Client: My target is the phosphocarrier protein NPr from Brenneria roseae: MLKEKITVRNKNGLHARPATILAKLSRRYQSKIELVYKDKIIKVKGIVGILSAGISGGSTLEVVCDGDDEQDAMCEIKALFASGFGEE

My starting design is this nanobody, numbered sequentially along its chain: QVQLVQSGGGLVQAGGSLRLSCAASVRLSSFALIGWYRQAPGKQRELVADIFMSGFLIYADSGKGRFTISRDNAKNTVYLQMNRLKPEDTAVYYCHAYLRSDPSAEAWGQGTQVTVSS

The predicted pose of the binder on its target:
Amino acid sequence: MLKEKITVRNKNGLHARPATILAKLSRRYQSKIELVYKDKIIKVKGIVGILSAGISGGSTLEVVCDGDDEQDAMCEIKALFASGFGEE
Amino acid sequence: QVQLVQSGGGLVQAGGSLRLSCAASVRLSSFALIGWYRQAPGKQRELVADIFMSGFLIYADSGKGRFTISRDNAKNTVYLQMNRLKPEDTAVYYCHAYLRSDPSAEAWGQGTQVTVSS
């Protein structure tokens, strides 16, 4: 199991577009992938939980990956967040 | 130190096509993602397209349906095919990558001017 802190760099946070991207990327992996935000556990292989959490730009959260492909999953999810989902 | 060497670009009339190339000094599997950004004069740098190690693709809305990112792993090269170019696509285009080993470690190409005349 891998746990990493990340910052949401894009100004508008995890709205519909980045939530969809995150869910689609996450579904490519066998590992369980979750965000921990304000003590809530958010499953990211569907968009409902992500959108409901109200994750704003500049927020800090934790990514948790647990499974056989957890290292590859964490690597790509960290890169996705680092890119700001291609948004400002 | 990773190097991204860009080629392609130049002057083209509206409606034309260009293909940008970005050759990496390392295997493409060294990157968590690699892709293209652009910066028009007086504007902030913006994403054009990304390709992830897994093959997952992201396109910005501005070029969606007109631009295609692809890669050739044997040549350590990433391409951006740009079709139906518009004057608003005029910008400096940058190849960009995040390393798998450290996503805070990024590499940038030197930039390639694309100018689309009306």

How does it sit?

Consultant: Mostly against the target's helices. In CDR2, Phe52 rests on target Glu76 and Leu80, Ser54 hydrogen-bonds to target Arg28 and Glu76, and Phe56 lies against target Ile21, Lys24, Leu25 and Arg28. CDR3 meets the target between Asp72 and Ser83. All structures and outcomes here are computed and would need experimental confirmation.

Client: Is the interaction likely to be reinforced by I58R?

Consultant: No, likely undermined. This CDR2 position trades nonpolar contact with target Ile21 for a hydrogen bond to target Ser83. Even with a new salt bridge from binder Asp61 to target Arg17, that seems a poor exchange.

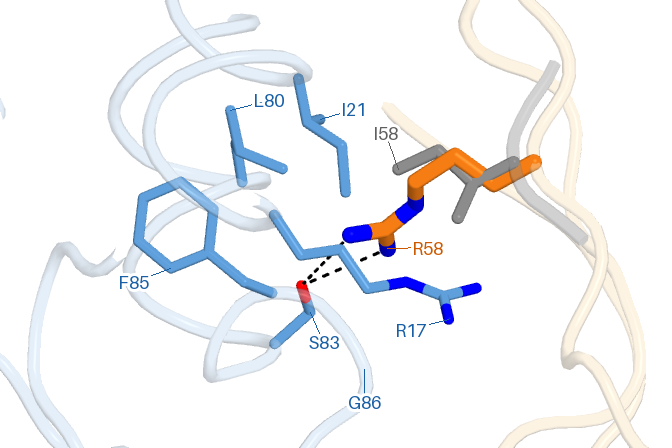
I58R near target Arg17, Ile21 and Ser83, with the old side chain gray, the new one orange and target residues blue. These views use one predicted model apiece and draw its polar contacts as dashes; some don't hold up in repeat predictions, and the text doesn't count them.

Client: Can S54M+P103M out-bind the running best?

Consultant: No, it is predicted to fall short. Met54 keeps the backbone hydrogen bonds to target Arg28 and Glu76 but lacks serine's hydroxyl. That loss may outweigh Met103 reaching beyond target Lys78 to Cys75 and Ala79.

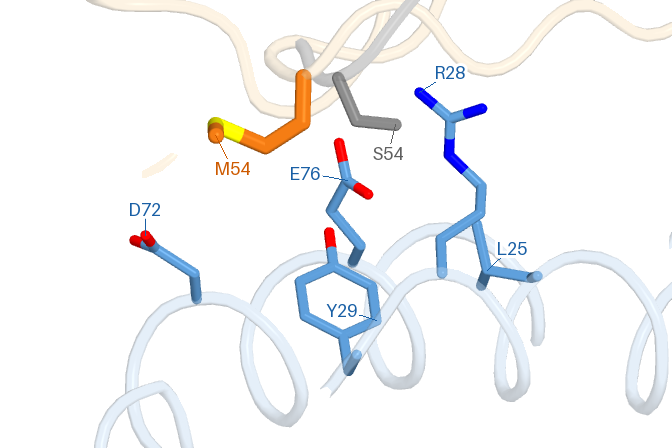
S54M beside target Arg28 and Glu76.

Client: With S54N, is binding tightened or loosened?

Consultant: Greatly loosened, by the look of the prediction, and the mutant has no dependable placement. Asparagine's amide may not reproduce serine's bonding geometry with target Arg28 and Glu76.

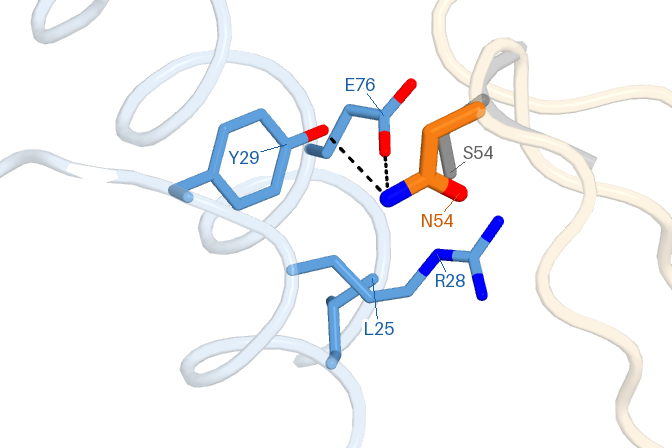
S54N beside target Arg28 and Glu76.

Client: Is A32F+F56Y+P103F deleterious to binding?

Consultant: Yes, severely so in the model, which settles on no reliable arrangement. Ala32 in CDR1 only grazes target Cys75, Glu76 and Ala79, so a ring might crowd them, but any of these replacements could be responsible.

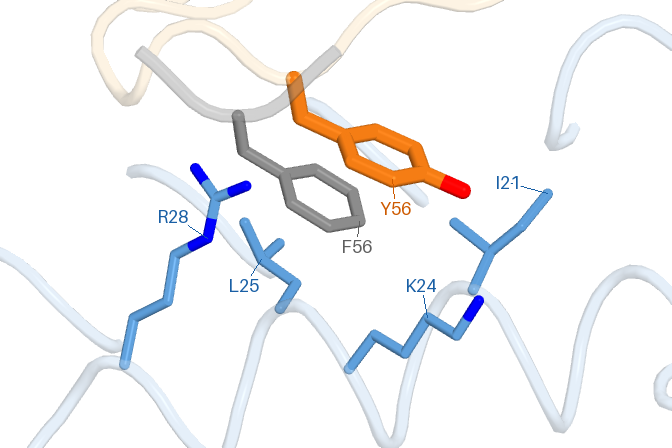
F56Y among target Ile21, Lys24, Leu25 and Arg28.

Client: Is S54F+F56V likely to reinforce the interaction?

Consultant: No, it likely undermines it badly. It removes both the hydroxyl that bonds to target Arg28 and Glu76 and the ring covering target Ile21 and Leu25. The resulting pose is too uncertain to interpret.

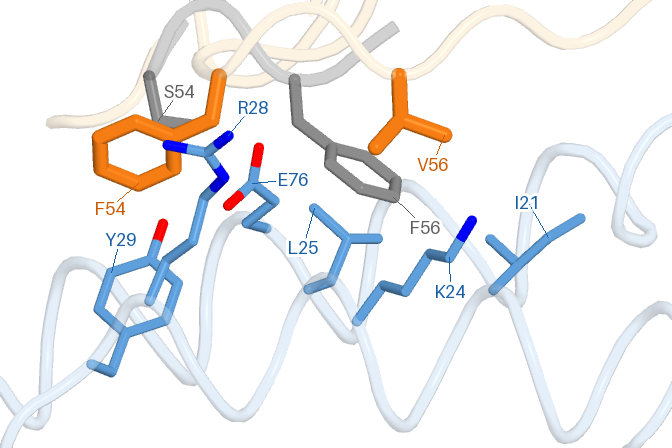
S54F+F56V near target Ile21, Leu25, Arg28 and Glu76.

Client: Can F52N+I58Y beat the running best?

Consultant: No, it is expected to fall far short, with no trustworthy pose. Polar asparagine may suit target Leu80 poorly, and tyrosine may be too bulky beside target Ile21.

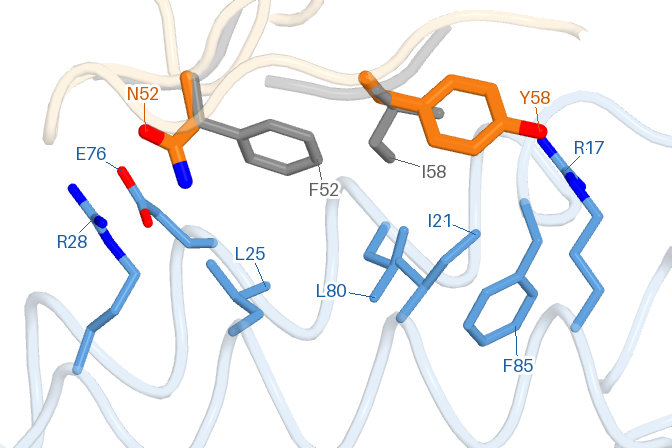
F52N+I58Y laid onto the earlier design's pose, near target Ile21, Glu76 and Leu80.

Client: Does F31L+F56L+Y98L tighten or loosen binding?

Consultant: It is predicted to loosen it. Leu56 keeps target Leu25 and Arg28 but misses Ile21 and Lys24. In CDR3, Leu98 touches target Ala79, giving up tyrosine's contact with Ala82 and Ser83 and its hydrogen bond to the Ala82 backbone. Position 31 has no lasting contact either way, so the lost rings at 56 and 98 are the likelier cause.

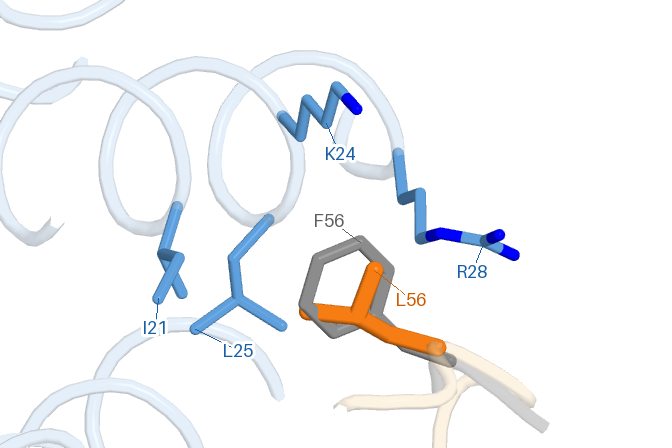
F56L among target Ile21, Lys24, Leu25 and Arg28.

Client: Is M53K+S54I+F56W deleterious?

Consultant: Yes, the computed penalty is large, and the placement unresolved. Met53's nonpolar contact with target Asp72 and Glu76 is at stake, Ser54's hydroxyl goes, and position 56 grows. Their effects cannot be separated.

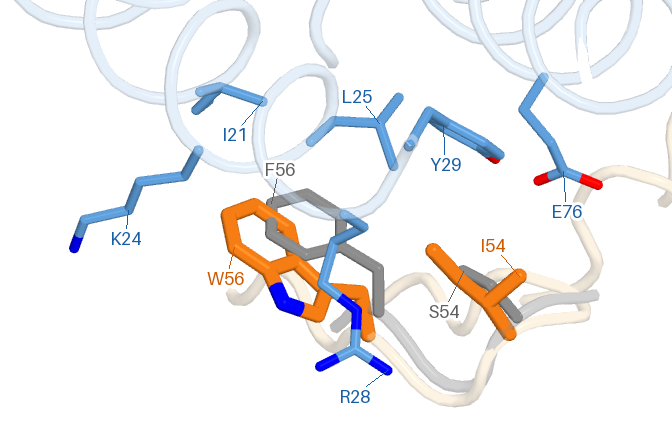
F56W+S54I near target Lys24, Leu25, Arg28 and Glu76.

Client: Is F56H+Y98V likely to strengthen the interaction?

Consultant: No, it likely weakens it greatly, leaving no credible pose. Histidine is more polar than phenylalanine beside target Ile21 and Leu25, and valine may not reach target Ala82 and Ser83.

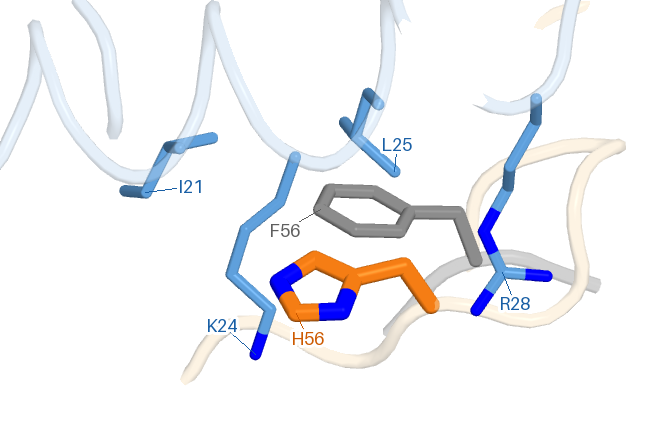
F56H among target Ile21, Lys24, Leu25 and Arg28.

Client: Can P103L out-bind the running best?

Consultant: Yes, it is predicted to, and it becomes the running best. Leucine keeps proline's contact with target Lys78 and adds Ala79, while binder Met53 gains target Cys75. A longer nonpolar side chain plausibly covers this helix surface better.

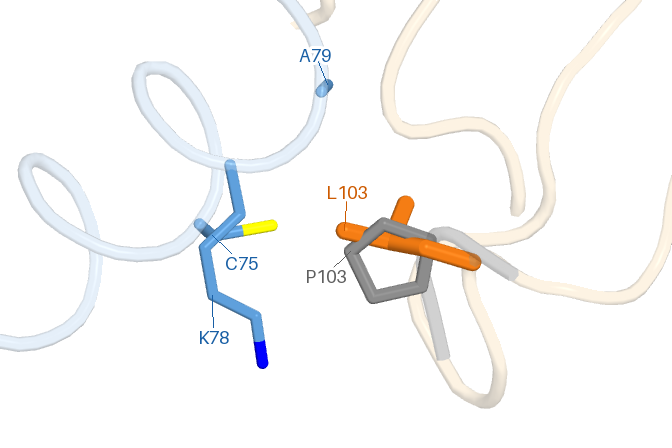
P103L beside target Cys75, Lys78 and Ala79.

Client: With L33M, is binding tighter or looser?

Consultant: Seemingly neither, in the model, so it is not kept. This CDR1 position shifts from target Ala79 to Ser83, and binder Met53 loses target Cys75. The contact moves without evident benefit.

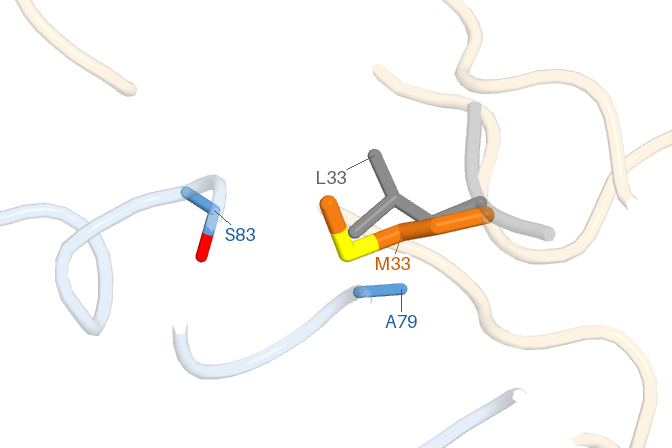
L33M beside target Ala79 and Ser83.

Client: Is L33M+M53R+E106V deleterious?

Consultant: No, it is predicted to be advantageous, and all three replacements carry forward. The contacts don't explain why: Met33 again meets target Ser83, Arg53 only skims target Glu76 after losing methionine's broader contact, and position 106 in CDR3 has no stable partner. A more positive binder might suit target Asp72 and Glu76, but that is conjecture.

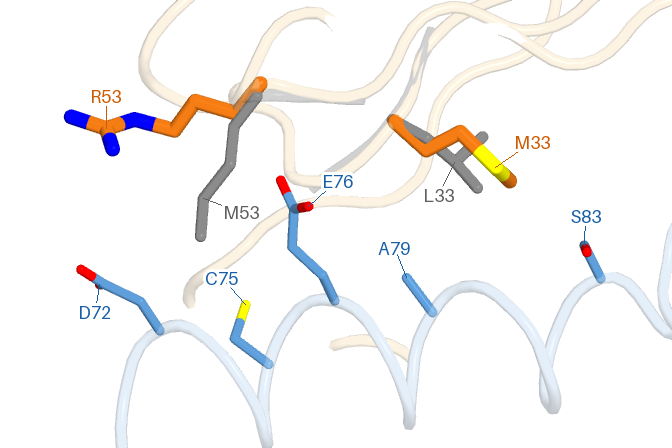
M53R+L33M near target Asp72, Glu76, Ala79 and Ser83.

Client: Is the interaction likely to be reinforced by F56V+L103Y?

Consultant: No, likely much undermined. Val56 retains only target Leu25, and Tyr103 swaps target Ala79 for Ala82. Binder Ser54 also loses a hydrogen bond to target Arg28. Contacts shift elsewhere too, but uncovering the patch beneath Phe56 is a plausible cause.

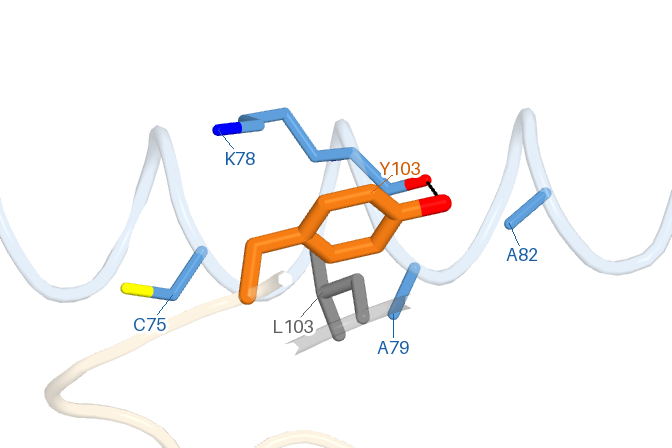
L103Y beside target Lys78, Ala79 and Ala82.

Client: Can F52T+R100L+L103E outdo the running best?

Consultant: No, it is computed to fall well short. Thr52 hydrogen-bonds to target Glu76 but leaves Leu80, Leu100 hardly reaches target Cys75, and Glu103 abandons target Lys78 and Ala79 for Ala82, forming no salt bridge. Binder Phe56 also loses target Ile21. Polar groups seem poor substitutes for that nonpolar cover.

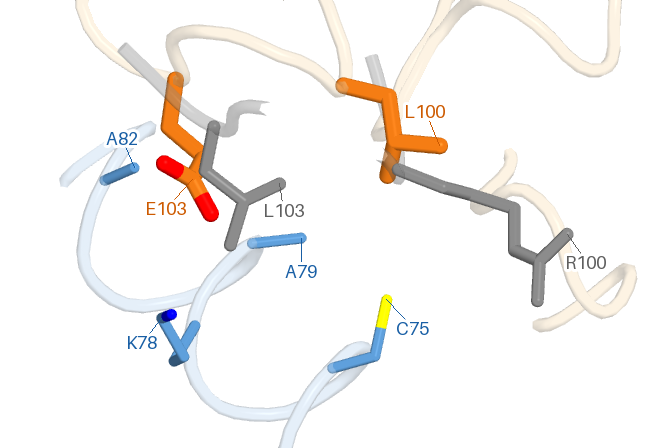
L103E+R100L near target Cys75, Lys78, Ala79 and Ala82.

Client: With A32H+F52Y, is binding tightened or loosened?

Consultant: Sharply loosened, the prediction suggests, with no well-defined complex. Histidine may crowd target Cys75, Glu76 and Ala79, or tyrosine's hydroxyl may sit badly near target Leu80.

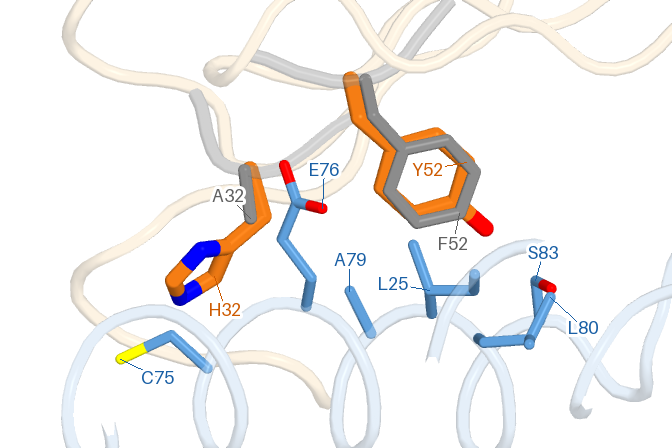
F52Y+A32H near target Cys75, Glu76, Ala79 and Leu80.

Client: Is F52M+Y59W deleterious?

Consultant: No, it is expected to help, and it becomes the running best. Met52 keeps target Glu76 and Leu80 and adds Leu25, perhaps because a flexible chain fits between the helices. Binder Leu103 gains target Ala82, though Ser54 loses its side-chain bond to target Arg28. Trp59, like tyrosine, just brushes target Arg17, but its contribution cannot be excluded.

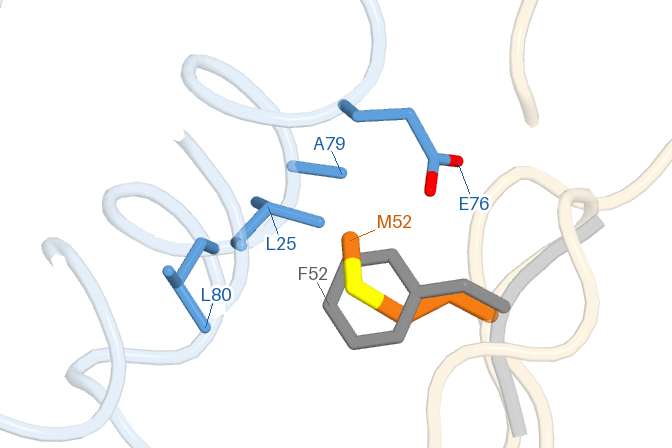
F52M among target Leu25, Glu76, Ala79 and Leu80.

Client: Is S54T+Y98F+L103P likely to reinforce the interaction?

Consultant: No, it likely undermines it. Thr54 still bonds to target Arg28 and Glu76, and Phe98 still meets target Ala82 and Ser83. Pro103 trades target Ala82 for Cys75, and binder Met33 loses target Ser83. Salt bridges from binder Arg53 and Arg100 to target Asp72 don't compensate. Undoing P103L may be part of the cost.

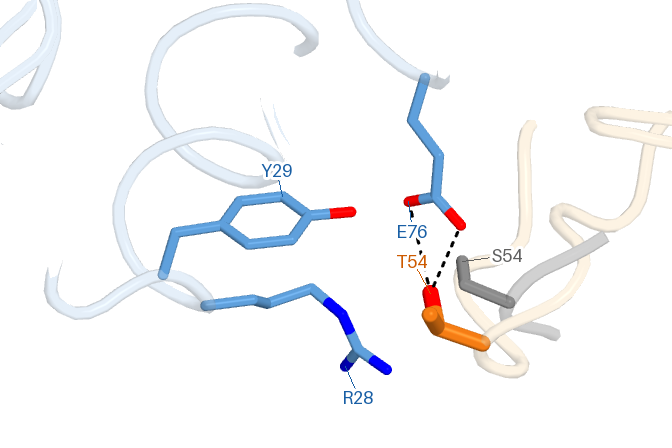
S54T beside target Arg28, Tyr29 and Glu76.

Client: Can R53K out-bind the running best?

Consultant: No, it is a predicted tie, so Arg53 stays. Both side chains are positive and only graze target Glu76, which may make them interchangeable.

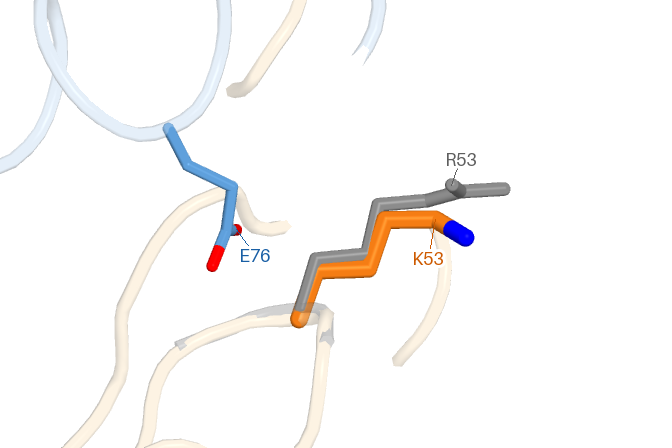
R53K beside target Glu76.

Client: Which design is best overall?

Consultant: The one carrying L33M+F52M+M53R+Y59W+P103L+E106V, with a confidently modelled interface and far better predicted binding than the start: QVQLVQSGGGLVQAGGSLRLSCAASVRLSSFAMIGWYRQAPGKQRELVADIMRSGFLIWADSGKGRFTISRDNAKNTVYLQMNRLKPEDTAVYYCHAYLRSDLSAVAWGQGTQVTVSS

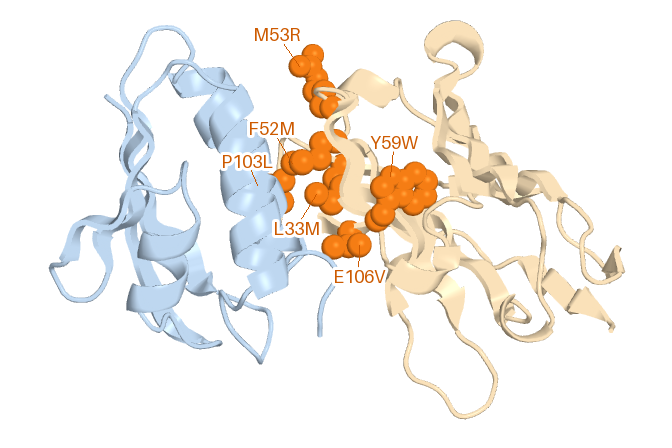
The final complex, with the target pale blue, the binder pale orange and side chains that differ from the start as orange spheres.

Client: What does this target want from a binder?

Consultant: The predictions favor nonpolar cover of its helices around a small polar anchor. On the binder, that means Phe56 over target Ile21, Lys24, Leu25 and Arg28; flexible Met52 against target Leu25, Glu76 and Leu80; and Ile58 against target Ile21 and Leu80. Ser54 supplies the anchor, hydrogen-bonding to target Arg28 and Glu76. In CDR3, they favor an aromatic ring at 98 over target Ala82 and Ser83, and leucine at 103 along target Lys78, Ala79 and Ala82. Position 33 accepts leucine or methionine, and 53 arginine or lysine.

They disfavor arginine at 58 and asparagine at 54. Mutants that replace Phe56, enlarge Ala32 or make position 52 polar also fare poorly, though always alongside other replacements. Above all, avoid giving up nonpolar contact just to gain a hydrogen bond or salt bridge.